Designing an antibody Fv against a bacterial DUF721 domain-containing protein

Target sequence: MAIPISKAIEKMLRKMNIETTVRQWEVVALWDDIVGENIAKHTRADKISFGKLYVSVDTPVWRNELMFQKNDLLKKVNSRLYKTKIKEIVLR

Starting Fv: VH: QVQLVQSGAEVKKPGSSVKVSCKASGGIFIFYGFSWVRQAPGQGLEWMGGISLFFGETNYAQKFQGRVTITADESTSTAYMELSSLRSEDTAVYYCARGGFLSPSEGLGYWGRGTLVTVSS VL: DIQMTQSPSTLSASVGDRVTITCRASEGVSYKLAWYQQKPGKAPKLLIYKASWLQSGVPSRFSGSRSGTEFTLTISSLQPDDFATYYCQQLNSYPWTFGGGTKVEIK

A model of the two together, with the target as the first chain:
């Protein structure tokens, strides 16, 4: 379920000329919705840095499973972004 | 490091109001949610409400609806809780606490030291 | 509101004991459950979130688990620093209710 950011925050970020970065941060906030409960309970979207989305995973078993899904997850994430796309999901 | 600095102890009369502040440092203020939790002497923790600046949402526990107002000022990185129509049973320590980065599921990871509010005639 | 029933309310234990504290939600809260430790005169300290994720800086003797709507905090070998009151909190739906607390006392 998409939850829009507040208008006050949008205005502040536009003044800072970093609106595309804000849209990427919405992906971090919406991570659970994007990936679903089964993946969400084992993961935490931490940050976006230089086009990479960093995701912590609780167990090696799940990290290995998600490695096989990286391209599908990346497509899901990027379908929510307007202009600037995430280049890679980094599992750690 | 993350710090939540709360305003000092207050003594109030029944029927009055109190406004407690919570100045946050560490991290970008707008990306975190802030909760207010109180604890009466010898009692457990009671969640009163919280605010998320990123989503522009404020939520209150029904018990306090109509008496509590939670606000935040991004320019000073300060959250506020105002409780009106005070009664003696509102005597408690009032904590502010910060949630996780853009995520409510991470629990309340950082807490202020608490503000004692004493309501007596 | 979701009720969080915490048991036992008080527990006497010795250093080295395995301590188990239970918290049951009145309805589903998924994995969105946190555990806190509180010592007298101090603010609560987050121990566990997402039912089983250990907060940074928390000793590994603390662990959390979930079975349906029942959540368990375990201290594998109780240390002197662990005598405190423990609270669970659900963060699945507002209001984010706490359990009633479990005071762990020295035997």
């Amino acid at each position: 379920m998409a939850i829009p950011i507040s208008k006050a925050i949008e205005k502040m970020l536009r003044k800072m000329n970093i609106e595309t970065t804000v849209r990427q941060w919405e992906v971090v906030a919406l991570w659970d919705d994007i990936v679903g409960e089964n993946i969400a309970k084992h993961t935490r979207a931490d940050k976006i840095s230089f086009g990479k989305l960093y995701v912590s995973v609780d167990t090696p078993v799940w990290r290995n499973e998600l490695m096989f899904q990286k391209n599908d997850l990346l497509k899901k994430v990027n379908s929510r972004l307007y202009k600037t796309k995430i280049k890679e999901i980094v599992l750690r | 490091q993350v710090q939540l600095v709360q305003s000092g102890a207050e003594v109030k009369k029944p029927g009055s109001s109190v406004k407690v502040s919570c100045k946050a440092s560490g991290g970008i203020f707008i990306f975190y949610g802030f909760s207010w939790v109180r604890q009466a002497p010898g009692q457990g923790l009671e969640w009163m409400g919280g605010i998320s600046l990123f989503f522009g949402e404020t939520n209150y526990a029904q018990k306090f609806q109509g008496r509590v107002t939670i606000t935040a000022d991004e320019s000073t990185s300060t959250a506020y809780m105002e409780l009106s129509s005070l009664r003696s049973e509102d005597t408690a320590v009032y904590y502010c606490a910060r949630g996780g980065f853009l995520s409510p599921s991470e629990g309340l990871g950082y807490w202020g030291r608490g503000t004692l509010v004493t309501v007596s005639s | 509101d979701i009720q969080m029933t915490q048991s036992p309310s008080t527990l006497s234990a010795s250093v080295g004991d395995r301590v188990t504290i239970t918290c049951r939600a009145s309805e589903g809260v998924s994995y969105k459950l946190a555990w806190y430790q509180q010592k007298p005169g101090k603010a609560p300290k987050l121990l566990i979130y997402k039912a089983s994720w250990l907060q940074s800086g928390v000793p590994s003797r603390f662990s959390g688990s979930r079975s349906g709507t029942e959540f368990t905090l375990t201290i594998s070998s109780l240390q002197p620093d662990d005598f405190a009151t423990y609270y669970c909190q659900q963060l699945n739906s507002y209001p984010w209710t706490f359990g009633g607390g479990t005071k762990v006392e020295i035997k």

The site spans helices and strands of the target. At the start, VH loops meet a largely hydrophobic surface that includes Ile5, Ile9, Trp25, Val28 and Ala29, while VL faces the more polar Asp32, Glu37 and the stretch from Ala40 to Arg44. Binder residues are marked VH or VL and numbered sequentially along each chain; unmarked residues are the target's. None of these binders was made or tested, and all structures and binding effects are predictions. Each mutant is built from, and compared with, the baseline, the best design so far.

Problem. VL Ser30, in CDR-L1, hydrogen-bonds to the target's Glu37. What does VL Ser30Gly do?

Solution. Predicted binding is about the same, and the baseline stays. Glycine only grazes Glu37, and a backbone hydrogen bond from VH Leu53 to Ser6 also disappears. Neither bond seems essential.

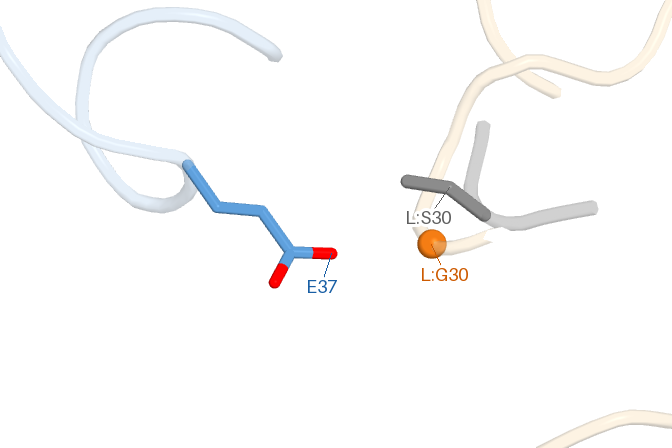
VL Ser30Gly beside Glu37, with the old side chain in gray, the new one in orange and the target in blue. These views use one predicted model apiece and draw its polar contacts as dashes; only those that persist from model to model count as bonds in the text.

Problem. Neither VH Thr58 in CDR-H2 nor VL Leu33 in CDR-L1 keeps steady contact with the target. How does a mutant with VH Thr58Ile and VL Leu33Val fare?

Solution. Predicted affinity hardly moves, so neither edit is kept. The new residues also stay off the target, which probably explains the result. Elsewhere, VH Leu53 loses its bond to Ser6 and VL Trp53 its contact with Ser56.

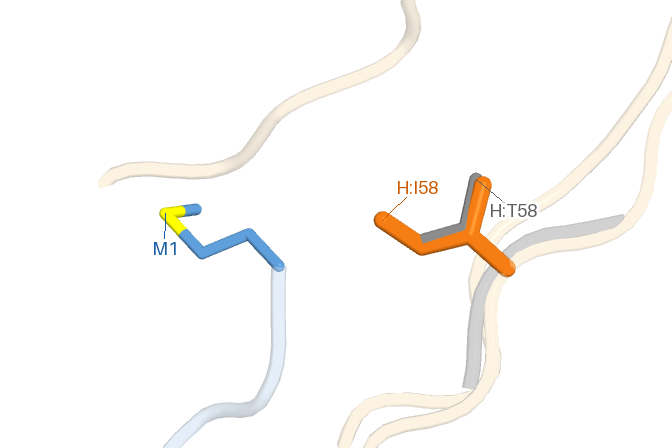
VH Thr58Ile with the target's Met1, the old binder laid onto the new pose.

Problem. VL Tyr31, in CDR-L1, hydrogen-bonds to Asp32 and lies against Glu37, Ala40 and Lys41. What follows from VL Tyr31Asn?

Solution. The mutant is predicted to bind worse and is set aside. It cannot be placed reliably on the target, so its contacts are unknown. Asparagine can form hydrogen bonds, but plausibly lacks the reach and broad face of the tyrosine ring.

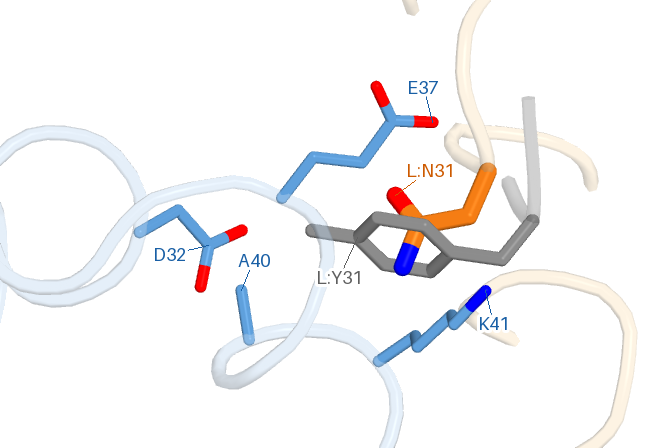
VL Tyr31Asn with Asp32, Glu37, Ala40 and Lys41.

Problem. In CDR-H3, VH Leu102 rests on Trp25, Val28 and Ala29, and VH Glu106 lies against Arg44. What happens with VH Leu102Gly and VH Glu106Tyr together?

Solution. Predicted binding is stronger, and this mutant becomes the baseline. VH Gly102 merely brushes Ala29, while VH Tyr106 keeps the Arg44 contact and adds a hydrogen bond to the Ala45 backbone. VL Lys50 gains a salt bridge with Asp32, and VH Leu53 loses its bond to Ser6. The ring may suit arginine's flat guanidinium group, and glycine may let the loop resettle, but the two effects cannot be separated.

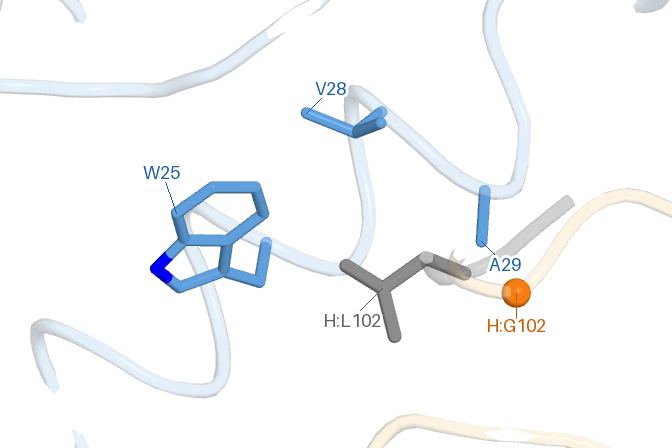
VH Leu102Gly with Trp25, Val28 and Ala29.

Problem. VL Tyr31 still bonds to Asp32 and touches Glu37, Ala40 and Lys41. How does VL Tyr31Arg compare?

Solution. Predicted affinity is far lower, and the tyrosine stays. No dependable binding geometry emerges. Although two acidic residues are close by, a flexible, positive side chain apparently cannot stand in for the ring.

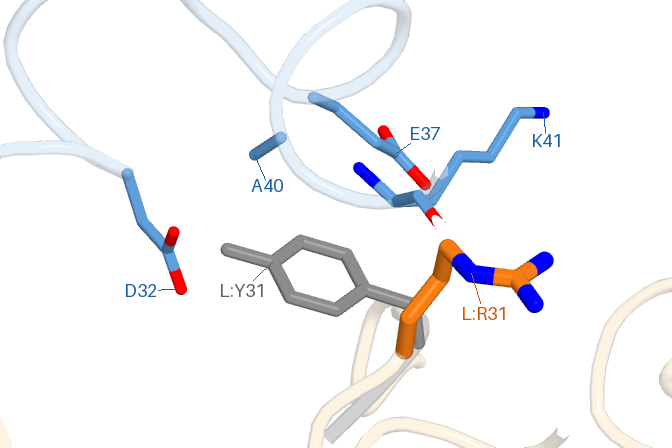
VL Tyr31Arg laid onto the earlier design's pose, with Asp32, Glu37, Ala40 and Lys41.

Problem. VL Lys50, in CDR-L2, forms a salt bridge with Asp32 and hydrogen-bonds to the backbone of Ala40 and Thr43. What is the effect of VL Lys50Thr?

Solution. The edit is predicted to destabilize the complex greatly and is dropped. The mutant's position on the target is uncertain. Threonine is short and neutral, so it probably cannot replace an amino group that reaches both a carboxylate and backbone oxygens.

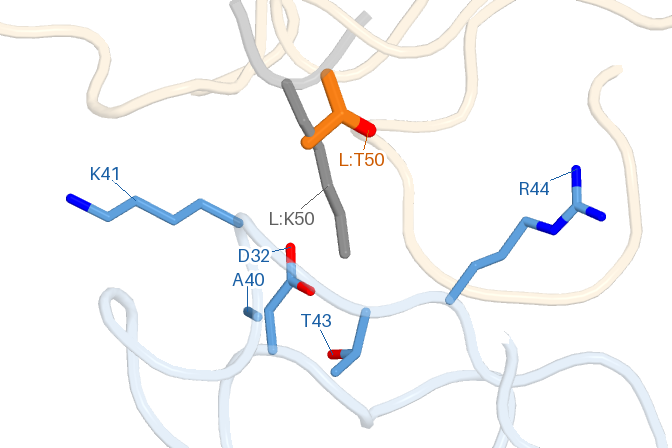
VL Lys50Thr with Asp32, Ala40, Lys41, Thr43 and Arg44.

Problem. VH Tyr106 touches Arg44 and bonds to the Ala45 backbone. VL Trp53, in CDR-L2, bonds to the Lys41 backbone and covers His42 to Arg44 and Ser56 to Asp58. What do VH Tyr106Ile and VL Trp53Leu do together?

Solution. Predicted binding is weaker, so the baseline holds. VH Ile106 retains Arg44, and VL Leu53 reaches only His42, Thr43 and Asp58. Both hydrogen bonds are gone, as these aliphatic side chains have no donor. Lost bonds and lost coverage are likely causes, though either edit could be responsible.

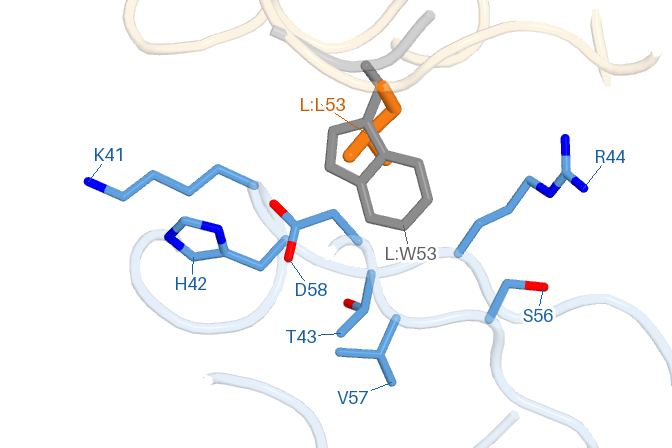
VL Trp53Leu with Lys41 to Arg44 and Ser56 to Asp58.

Problem. In the current baseline, VH Phe54 of CDR-H2 contacts Val22 and Glu26. What comes of VH Phe54Leu?

Solution. There is little change in predicted binding, and the edit is not adopted. Leucine only skims Ala29, and VH Phe101 loses contact with Val28. The lost contacts seem to contribute little in this design.

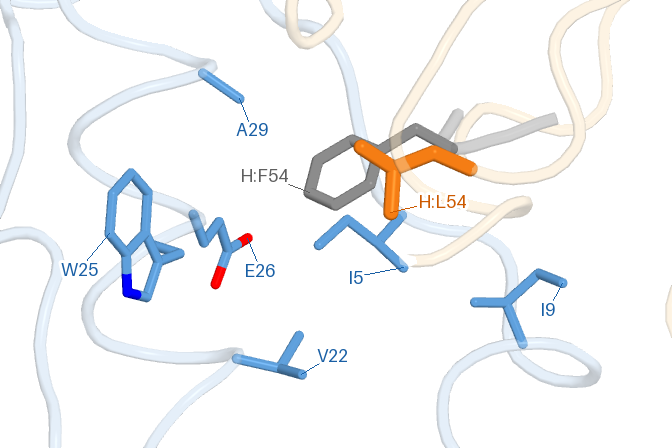
VH Phe54Leu with nearby residues including Val22, Trp25, Glu26 and Ala29.

Problem. VH Ser103, in CDR-H3, makes glancing contact with Ala29 and Asp32. What does VH Ser103Thr change?

Solution. The mutant is predicted to bind about as well as the baseline, which stands. Threonine touches the same residues just as lightly, so its extra methyl group appears to find nothing useful to fill.

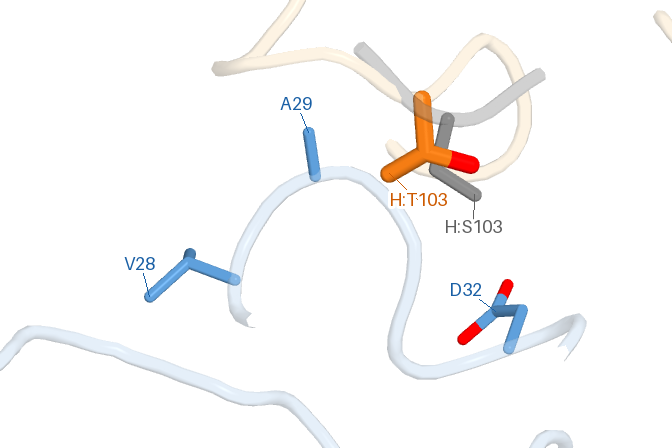
VH Ser103Thr with Val28, Ala29 and Asp32.

Problem. VH Ile30, in CDR-H1, leans on Ile9. How does VH Ile30Phe fare?

Solution. Predicted affinity is essentially unchanged, and isoleucine stays. The phenylalanine makes no lasting contact with the target, which suggests that the Ile9 contact is peripheral.

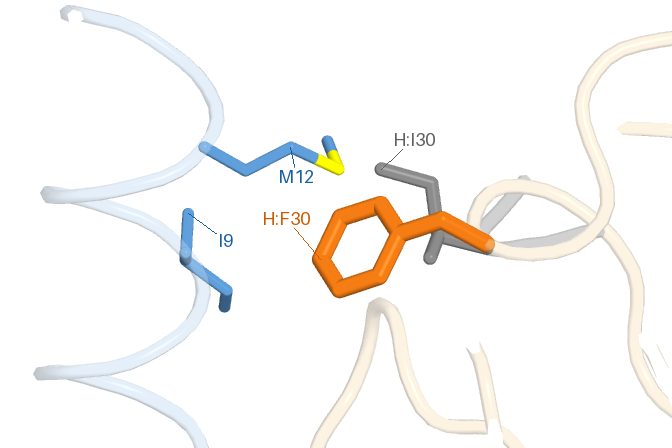
VH Ile30Phe with Ile9 and Met12.

Problem. VL Tyr31 sits against Glu37, Ala40 and Lys41 while bonding to Asp32. What results from VL Tyr31Asp?

Solution. The mutant is predicted to bind much worse and is discarded, with no trustworthy model of its contacts. Aspartate could be repelled by Asp32 and Glu37. Yet neutral, positive and negative replacements all lower predicted affinity, so the missing aromatic ring is the simplest shared explanation.

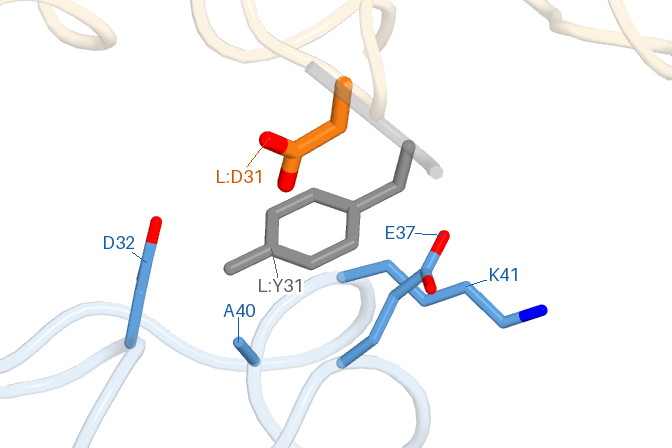
VL Tyr31Asp with Asp32, Glu37, Ala40 and Lys41.

Problem. VH Phe55, in CDR-H2, now contacts the target's Leu30. What does VH Phe55Val do?

Solution. The edit is predicted to stabilize the complex and joins the baseline. Valine sits against Trp25, as VH Phe54 now does too. VH Phe31 gains contact with Thr21 and a backbone hydrogen bond to Trp25. The smaller side chain probably lets neighboring loops close around that tryptophan.

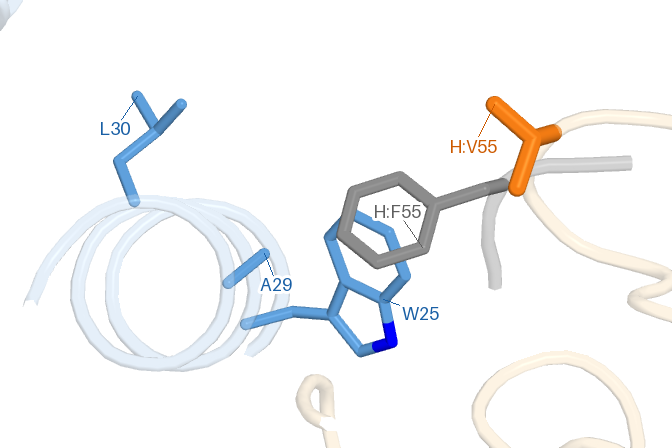
VH Phe55Val with Trp25, Ala29 and Leu30.

Problem. VH Phe101, in CDR-H3, lies against Thr21, Gln24 and Trp25. What happens with VH Phe101Leu?

Solution. Predicted affinity is lower, and the phenylalanine is retained. Leucine meets Ala29 instead. VH Phe31 loses its Thr21 contact and its bond to Trp25, while VH Phe54 trades Val22 for Leu30. The phenyl ring seems to help hold this cluster in register on the helix.

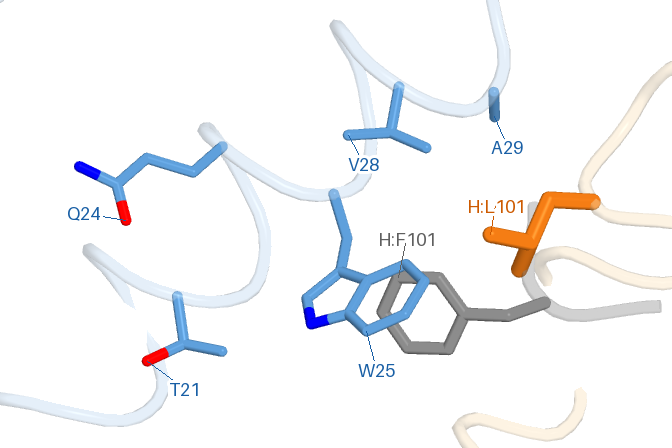
VH Phe101Leu with Thr21, Gln24, Trp25, Val28 and Ala29.

Problem. VH Leu53, in CDR-H2, has no steady contact with the target in this baseline. What is the effect of VH Leu53Pro?

Solution. This mutant is predicted to bind better and becomes the baseline. Proline stays off the target too. The salt bridge with Asp32 passes from VL Lys50 to VL Lys32, and VL Lys50 now lies against Lys41. These contacts do not clearly explain the gain; proline may steady the loop by restricting its backbone.

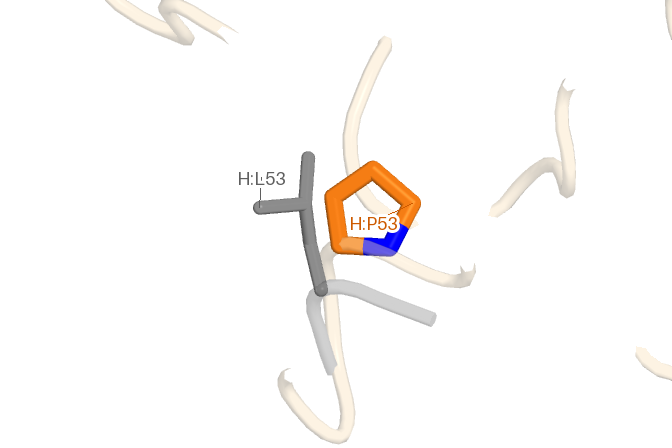
VH Leu53Pro, with no target residue near enough to be drawn.

Problem. VH Phe101 still contacts Thr21, Gln24 and Trp25. How does VH Phe101Tyr compare?

Solution. Predicted binding is weaker, so the edit is not kept. Tyrosine hydrogen-bonds to the backbone of Thr21 and Trp25 and touches Gln24, Trp25 and Val28, while VH Ser105 gains a bond to Asp32. However, VH Val55 leaves Trp25, and VL Lys50 leaves Lys41 and takes the salt bridge back from VL Lys32. Like leucine, tyrosine seems to disturb the surrounding fit, and added hydrogen bonds do not make up for it.

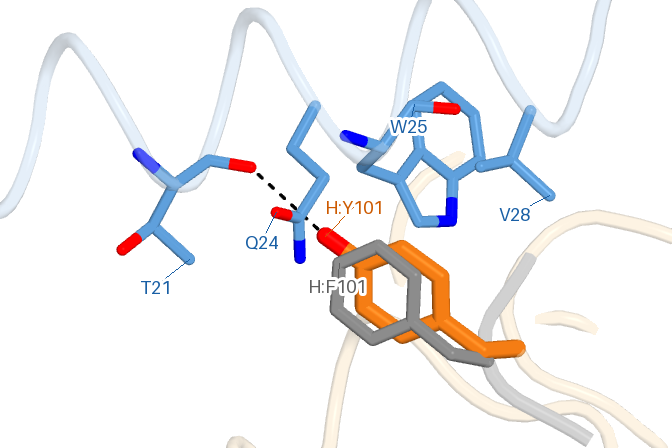
VH Phe101Tyr with Thr21, Gln24, Trp25 and Val28.

Problem. VH Phe31, in CDR-H1, covers Thr21, Val22 and Trp25 and has a backbone hydrogen bond to Trp25. What follows from VH Phe31Ser?

Solution. Predicted affinity falls sharply, and the baseline is unchanged. Serine makes only faint contact with Thr21 and Trp25, and the hydrogen bond is lost. VH Ile28 picks up Thr21, and the Asp32 salt bridge reverts to VL Lys50. A small polar residue probably leaves bare the surface that the ring buries.

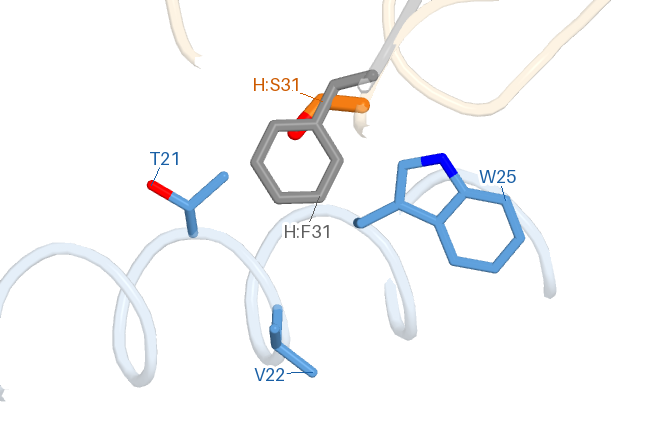
VH Phe31Ser with Thr21, Val22 and Trp25.

Problem. VH Val55 rests on Trp25. With proline now at VH position 53, what does VH Val55Phe do?

Solution. The edit is predicted to destabilize the complex, so valine stays. Phenylalanine touches Ile3 as well as Trp25, and VH Phe31 reaches Ile18, but VH Phe54 loses Val22. Both directions of this swap favor valine, suggesting that extra bulk here displaces its neighbors.

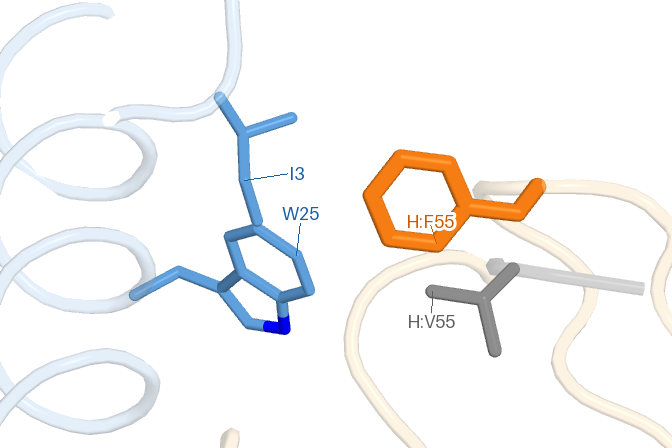
VH Val55Phe with Ile3 and Trp25.

Problem. VH Phe31 contacts Thr21, Val22 and Trp25, with a backbone bond to Trp25. VH Tyr106 contacts Val28 and Arg44 and bonds to the Ala45 backbone. How do VH Phe31Thr and VH Tyr106Met fare together?

Solution. Predicted binding is far weaker, and neither edit is kept. VH Thr31 preserves the contact and bond with Trp25 but loses Thr21 and Val22, while VH Met106 holds only Arg44. VH Ile28 gains Ile18 and Thr21, but VH Val55 leaves Trp25, VL Lys32 loses its salt bridge and VL Lys50 parts from Lys41. The serine mutant suggests that losing VH Phe31 could account for much of this, though the shares are unknown.

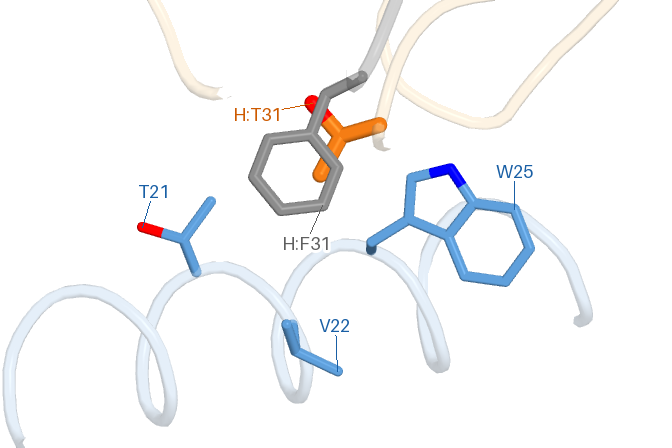
VH Phe31Thr with Thr21, Val22 and Trp25.

The best design overall carries VH Leu53Pro, VH Phe55Val, VH Leu102Gly and VH Glu106Tyr, with VL unchanged. It is predicted to bind far better than the starting Fv, and its modelled interface is of moderate confidence.

Final Fv: VH: QVQLVQSGAEVKKPGSSVKVSCKASGGIFIFYGFSWVRQAPGQGLEWMGGISPFVGETNYAQKFQGRVTITADESTSTAYMELSSLRSEDTAVYYCARGGFGSPSYGLGYWGRGTLVTVSS VL: DIQMTQSPSTLSASVGDRVTITCRASEGVSYKLAWYQQKPGKAPKLLIYKASWLQSGVPSRFSGSRSGTEFTLTISSLQPDDFATYYCQQLNSYPWTFGGGTKVEIK

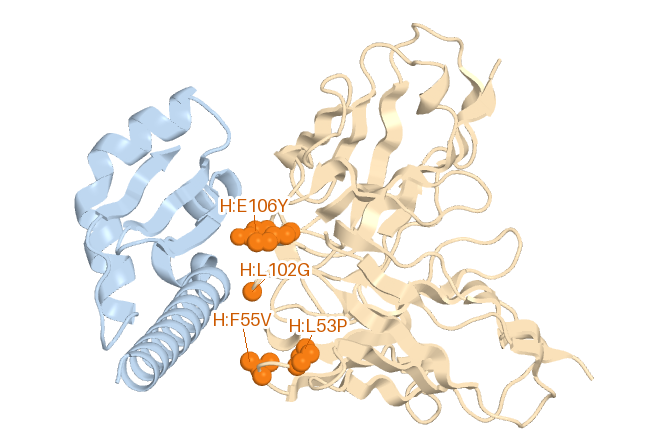
The final complex, with the target in pale blue, the binder in pale orange and the side chains that differ from the start as orange spheres.

On the helical surface from Thr21 to Trp25, the predictions favor phenylalanine at VH 31 and VH 101, with a compact valine at VH 55 beside them. Proline at VH 53 helps without touching the target. Glycine at VH 102 and tyrosine at VH 106 are favored as a pair, the tyrosine lying along Arg44 and bonding to the Ala45 backbone.

On the polar side, the predictions favor tyrosine at VL 31 to span Asp32, Glu37, Ala40 and Lys41, and lysine at VL 50 to reach the backbone of Ala40 and Thr43. Tryptophan at VL 53 covers the adjoining surface out to Asp58, though it is only altered alongside another edit. VL 30 and 33 and VH 30, 54, 58 and 103 tolerate the substitutions tried.

The predictions argue against replacing VL Tyr31 or VH Phe31 with polar, nonaromatic residues, shortening and neutralizing VL Lys50, placing leucine or tyrosine at VH 101, or adding bulk at VH 55. They favor a close collective fit around Trp25 over extra contacts that shift neighboring residues out of place.